# Minibinder design against a Campylobacterales FkbM family methyltransferase

The target is an FkbM family methyltransferase from Campylobacterales, possibly a single domain of it.

Target sequence: MPQITLDNFCDNNPHINIGFIKIDIEGAEMDFLEGAKKTICKQKPAMLISIYHNAKDFFEIKPMLESWNLGYKFKIFKPIDHTIAVETALFCEII

Starting binder: RSGRILAAPDPAVIELLDDGSIVVRNLADDRRRVFVPINLEGRRAPQEKEFALDPGETAEVVFDLTAPGLLRVAVLIQRPNGEWDHYVDSARVR

Here is the predicted structure of the unmutated complex.
Amino acid sequence: MPQITLDNFCDNNPHINIGFIKIDIEGAEMDFLEGAKKTICKQKPAMLISIYHNAKDFFEIKPMLESWNLGYKFKIFKPIDHTIAVETALFCEII
Amino acid sequence: RSGRILAAPDPAVIELLDDGSIVVRNLADDRRRVFVPINLEGRRAPQEKEFALDPGETAEVVFDLTAPGLLRVAVLIQRPNGEWDHYVDSARVR
């Protein structure tokens, strides 16, 4: 069975509006975002993205989203002192 | 030493130096917690340092970088309300 992206899902369901996405998929967060780029660019949902499953994600997800030039503002949720390796998330919204 | 500015002047001056050291000066009028994670490409885990700076205080953060490569750097500075301002950059180090 082919894997469906968010863009493919929304293309097939054009009346669905996406206001918020929580992205917590065990290290596949950047892959999900790539497959959702069209939808995010169009609908500009608020997002909460886990950035702790890979070290790379903490440093690279925000710059990737910034490169899309959509006007998002970012906050870091970091509930555990002294480490980024546990439950750190990036909150993104256009105000 | 040469480097570049990641943030200035509000709430801090943050510089990433060419040798991978990070300099942070608190320009806010209150004490700030600062968290500096790095990741050298190819390494599985980040290295991290945390400290606090009084108004006007400067710290230099130095990591033991055992190999050349792409260094990923972030600096997080906590606001009084607990939220973290977030600055990221990368540089290739020898």

All structures and changes in binding described here are computed, not measured.

1. Grafting F35->Y, N39->H, R72->K and L76->A onto the starting binder, the initial reference, loosens its predicted grip on the target. In the reference, F35 lies against target K78, H82, T83 and I84, N39 against target A55 and F59, and L76 against target F58 and I76, while R72 forms a salt bridge with target E60. The candidate has no reliable bound structure, and no single swap can be blamed. None is kept.

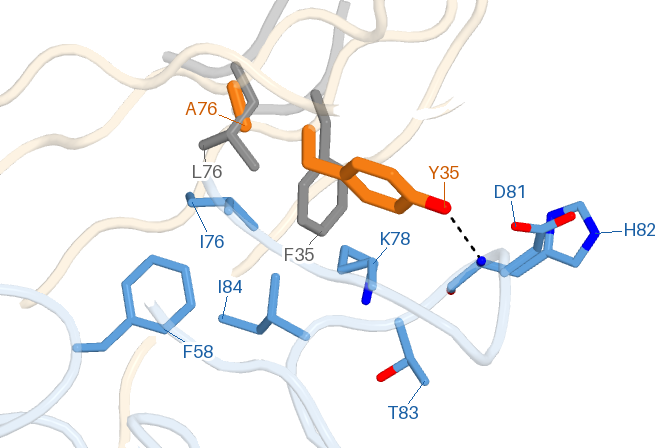
F35->Y and L76->A near target F58, I76, K78 and I84, with old side chains gray, new ones orange and target residues blue. The close-ups each come from a single predicted structure, whose polar contacts are dashed; the text follows the consensus of the predictions, so the two can differ.

2. Note: V73->I is expected to leave the strength of the complex about the same. This position on binder strand 7 only grazes target F59 with either side chain, so the extra carbon probably finds little to do. The reference keeps V73.

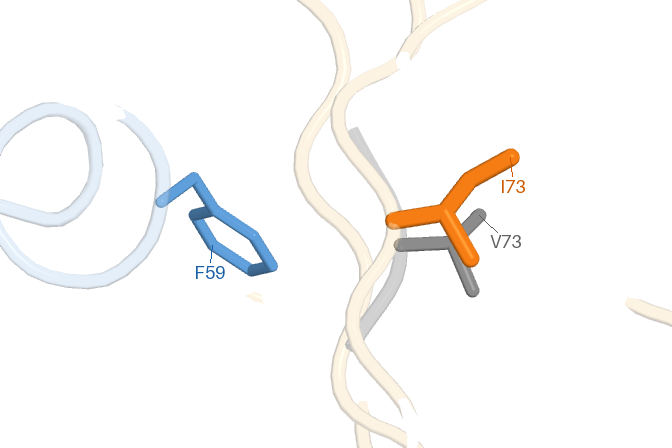
V73->I beside target F59.

3. Per the run, F35->W with L76->M appears to compromise predicted binding. The original residues, on strands 4 and 7, cover the target loop around I84 and the hydrophobic pair of target F58 and I76. A bulkier ring or a more flexible chain might fit less well, but the candidate cannot be placed with enough confidence to tell. Both swaps are dropped.

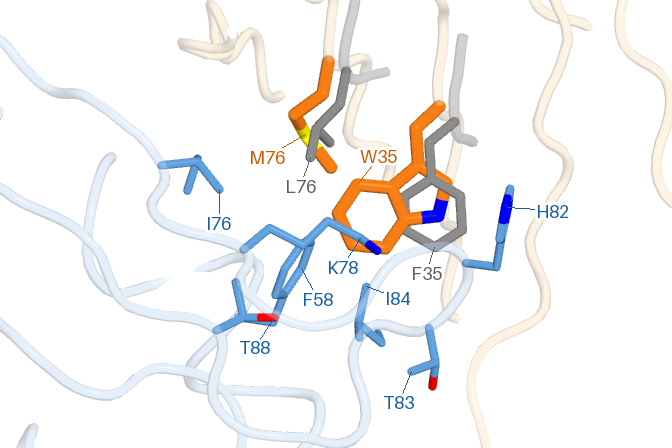
F35->W and L76->M among target F58, I76, K78, H82 and I84.

4. Relative to the reference, L76->Y makes the modelled interaction weaker. Leucine gives target F58 and I76 a compact, nonpolar partner. Tyrosine may be too long or too polar for that space, although its own contacts are uncertain. L76 stays.

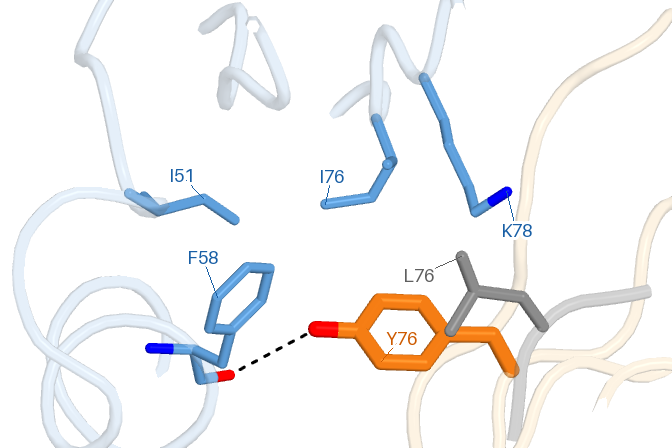
L76->Y with target I51, F58, I76 and K78.

5. Grafting I38->V onto the reference leaves its predicted grip essentially unchanged. On strand 4, both residues make only glancing contact with target F59, which suggests that the deleted methyl group contributes little. The swap is not adopted.

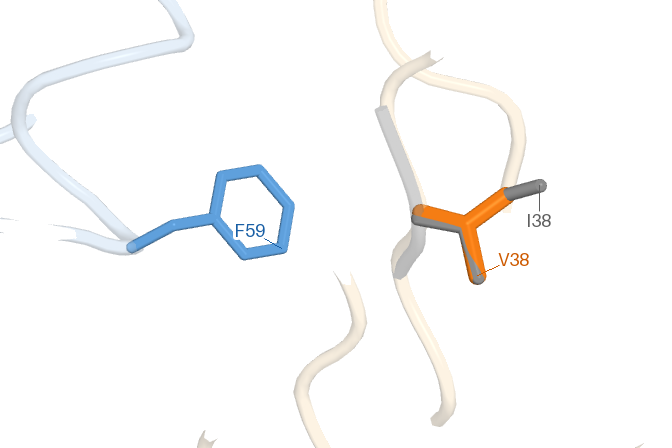
I38->V next to target F59.

6. Note: F35->R with E48->Q is expected to weaken the complex. E48, on strand 5, hydrogen bonds to target T83 and the backbone of target I84, and F35 rests on the same loop. Glutamine removes a charged acceptor, and arginine could bring positive charge near target K78. Either might hurt, but the candidate yields no trustworthy pose, and the reference stands.

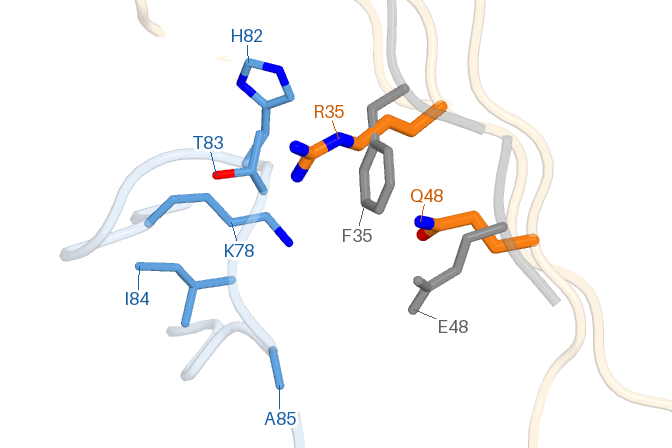
F35->R and E48->Q by target K78, H82, T83, I84 and A85.

7. Per the run, R72->L appears to compromise computed binding. From strand 7, R72 lies along K56, F59 and E60 in a helical part of the target and pairs with the charge of E60. Leucine is shorter and cannot make that salt bridge, a plausible cause even though its placement is unresolved. R72 is retained.

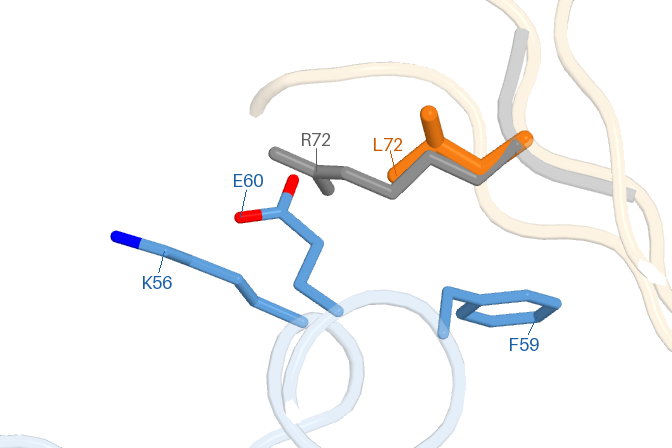
R72->L overlaid on the reference pose, with target K56, F59 and E60.

8. Relative to the reference, R72->K with A74->L makes the predicted interaction weaker. A74, also on strand 7, sits against target F58 and F59, where leucine may be crowded. Lysine keeps the charge of R72 but changes its reach and hydrogen bonding geometry. The bound arrangement is uncertain and the effects cannot be separated. Neither swap is kept.

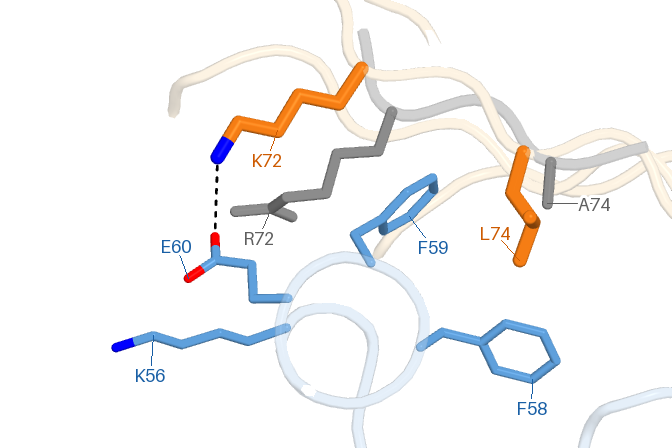
R72->K and A74->L facing target K56, F58, F59 and E60.

9. Grafting E50->L and R72->V onto the reference loosens its modelled grip. E50, on strand 5, hydrogen bonds to the side chain and backbone of target H82. Nonpolar side chains can supply neither these bonds nor the bridge from R72 to target E60, which may explain the result. No dependable pose emerges, and the candidate is set aside.

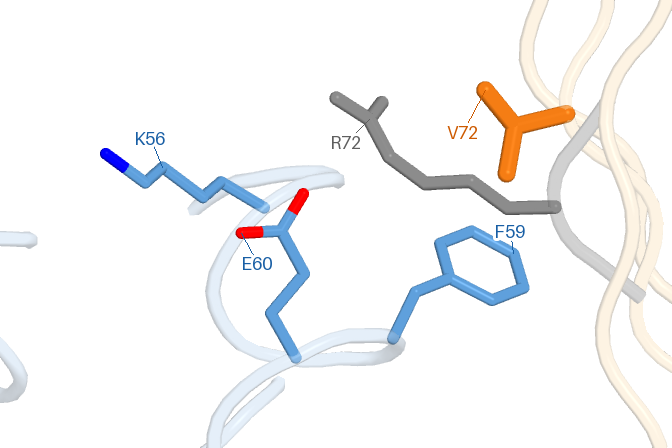
R72->V near target K56, F59 and E60.

10. Note: E48->Y with H86->M is expected to strengthen the complex greatly. Y48 gives up the glutamate's hydrogen bonds for one to the backbone of target H82, and leans on target H82 and T83. On strand 8, M86 preserves the contacts with target K62 and I76, including a backbone hydrogen bond to K62, and also reaches target F58. Binder W84 gains a backbone-to-backbone hydrogen bond with target I76, while some packing elsewhere is lost. Better hydrophobic coverage and strand pairing are plausible causes, with neither swap tested alone. This candidate becomes the reference.

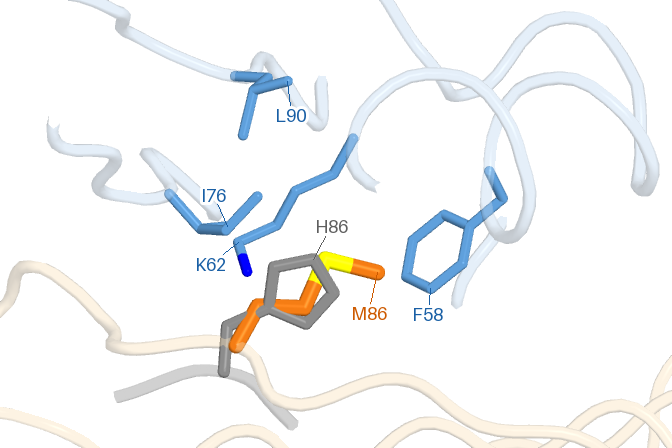
H86->M with target F58, K62, I76 and L90.

11. Per the run, I38->W appears to boost predicted binding. Like isoleucine, tryptophan hardly meets target F59, so its own contacts do not explain the gain. Binder P46 now settles against F59, hinting at an indirect effect on that binder loop. W38 is carried forward.

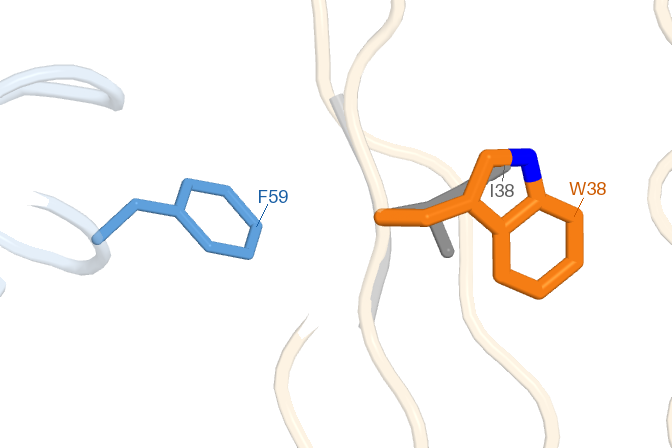
I38->W alongside target F59.

12. Relative to the reference, R33->K with W38->L makes the computed interaction much weaker. On strand 4, K33 preserves the salt bridge to target D81, and L38 still only brushes target F59. Binder P46, however, loses contact with target A55 and F59. That fits an indirect role for W38, though the lysine may share the blame. Both swaps are rejected.

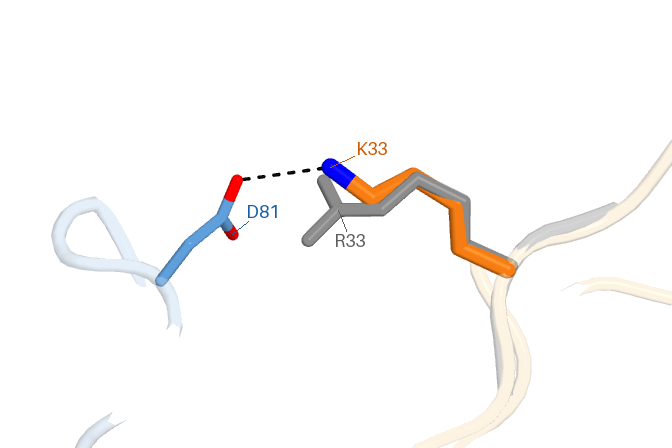
R33->K beside target D81.

13. Grafting Y48->L and R72->Y onto the reference loosens its predicted grip. L48 still touches target T83 but loses both the packing and the backbone hydrogen bond at target H82. Y72 remains against target F59 and E60, with a hydrogen bond replacing the salt bridge. Either polar loss could account for the decline, and the reference is unchanged.

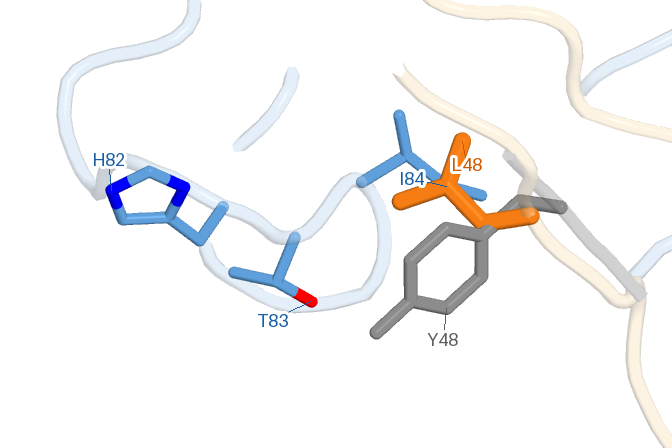
Y48->L by target H82, T83 and I84.

14. Note: P46->I with E83->T is expected to strengthen the complex. From its loop, I46 keeps the proline's contacts with target A55, F59 and I84 and adds target F58. Binder T83, on strand 8, stays against target K75 and F77 but forfeits the salt bridge to K75, and binder E41 comes close to the like-charged target E60. Fuller hydrophobic packing may outweigh these apparent costs, though the swaps are not separated. Both enter the reference.

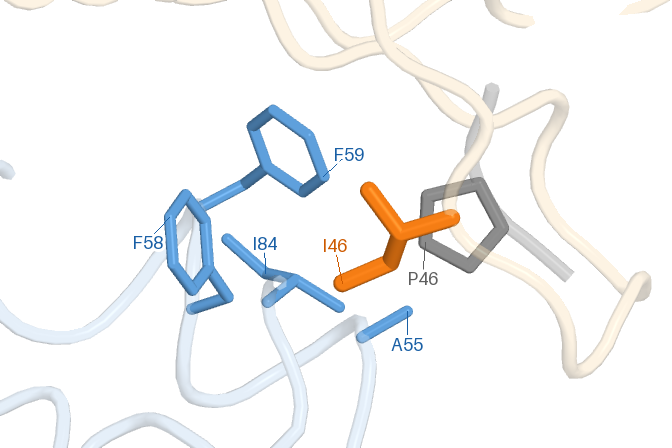
P46->I among target A55, F58, F59 and I84.

15. Per the run, E50->A with Q78->K appears to be neutral for predicted binding. A50 touches target H82 but no longer hydrogen bonds to it, and binder Y48 loses its hold on H82 too. On strand 7, binder K78 forms a salt bridge with target D81, where glutamine has no consistent partner. Gain and loss may cancel. The candidate is not adopted.

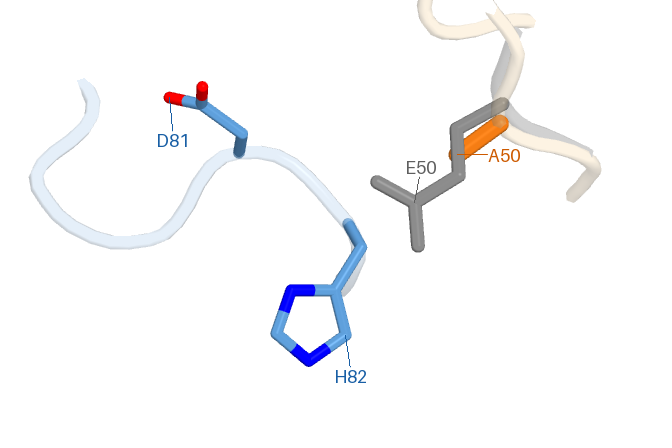
E50->A near target D81 and H82.

16. Relative to the reference, F35->I makes the modelled interaction neither clearly stronger nor weaker. Isoleucine meets target K78 and I84 as phenylalanine does, while binder Y48 shifts its packing from target H82 and T83 to I84. An aromatic ring therefore seems unnecessary at position 35. The reference stays as it is.

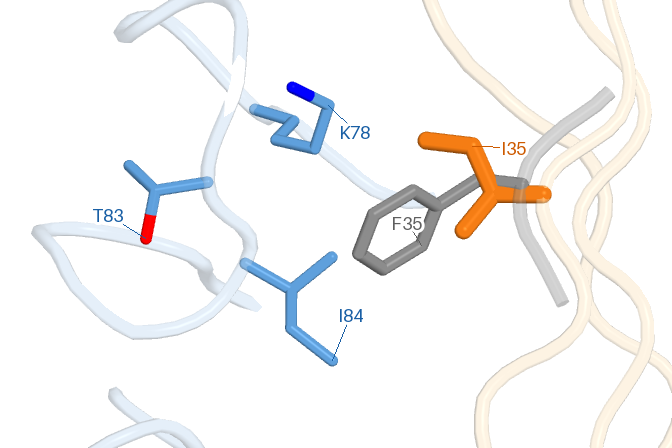
F35->I with target K78, T83 and I84.

17. Grafting F35->Q, P37->A, Q78->K and V88->T onto the reference improves its predicted grip. Q35 still rests on target I84 and adds hydrogen bonds to target K78 and the backbone of target D81 and T83. Binder K78 bridges to target D81, this time with E50 present, and binder R33 gains hydrogen bonds to target H82 and the D81 backbone. On strand 4, A37 keeps target F59 and exchanges F58 for I84, while T88 on strand 8 keeps target P63 but leaves F59. The richer polar network probably suits this target loop, but no swap can be credited alone. All four are carried forward.

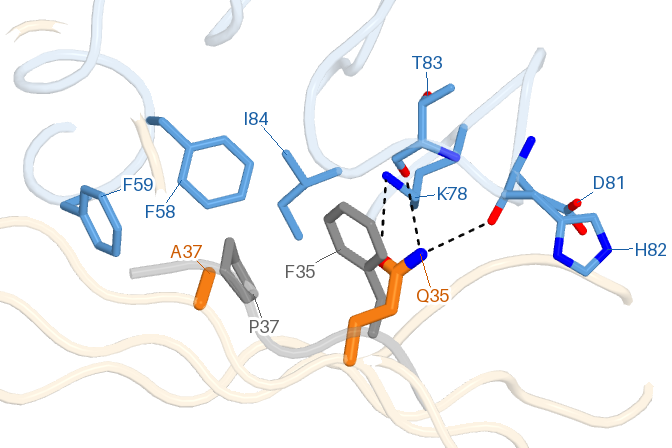
F35->Q and P37->A with target F58, F59, K78, D81, T83 and I84.

18. Note: combining R33->N, I46->V, E50->D and A74->K is expected to weaken the complex greatly. N33 loses the arginine's bonds to target D81 and H82, and D50 touches target H82 without the former hydrogen bond. V46 retains the isoleucine's partners, while K74 brings a charge against target F58 and F59. Shortened polar side chains and a lysine on a hydrophobic patch are both plausible causes. None of the swaps is kept.

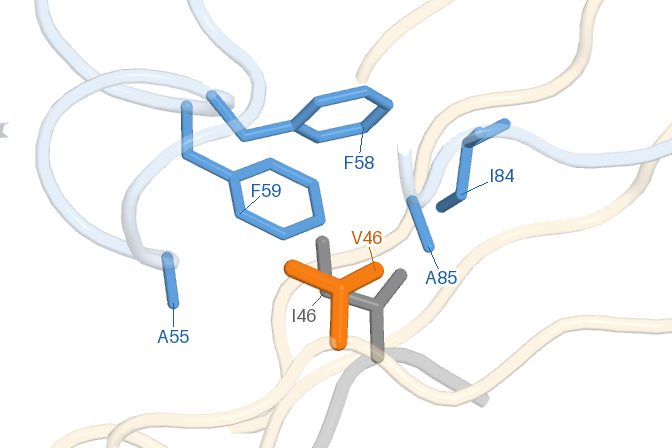
I46->V among target A55, F58, F59, I84 and A85.

The best design overall is candidate 17, predicted to bind far better than the start and modelled with a confident interface. It carries F35->Q, P37->A, I38->W, P46->I, E48->Y, Q78->K, E83->T, H86->M and V88->T.

Final binder: RSGRILAAPDPAVIELLDDGSIVVRNLADDRRRVQVAWNLEGRRAIQYKEFALDPGETAEVVFDLTAPGLLRVAVLIKRPNGTWDMYTDSARVR

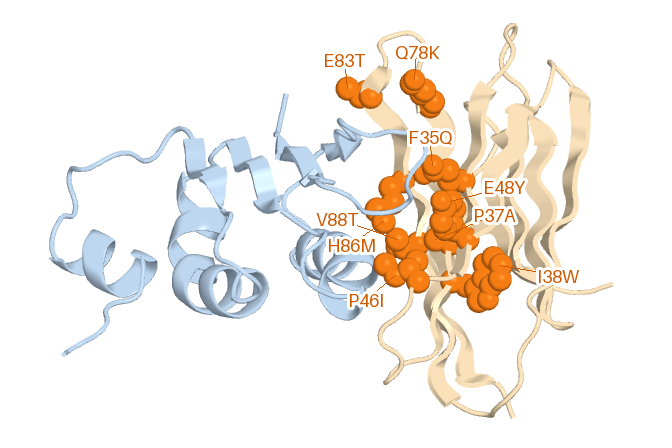
The final complex, with the target pale blue, the binder pale orange and side chains that differ from the start as orange spheres.

Against this target, the predictions favor hydrophobic packing bordered by polar bonds. Binder I46 and M86 provide nonpolar cover for the patch formed by target F58, F59, I76 and I84, with small alanines at 37 and 74, while the backbone of W84 pairs with target I76. Toward the target loop from K78 to I84, they favor side chains with reach and hydrogen bonding groups: binder R33, Q35, Y48, E50 and K78, with the positive charges meeting target D81. They also favor R72 opposite target E60, and tryptophan at 38, apparently for an indirect effect. Most of these preferences come from combined swaps.

The clearest things to avoid are leucine at binder position 72 and tyrosine at 76, each unfavorable alone. With less certainty, the predictions also disfavor enlarging positions 35 or 74, shortening R33, and giving up hydrogen bonds to target H82 without a compensating contact.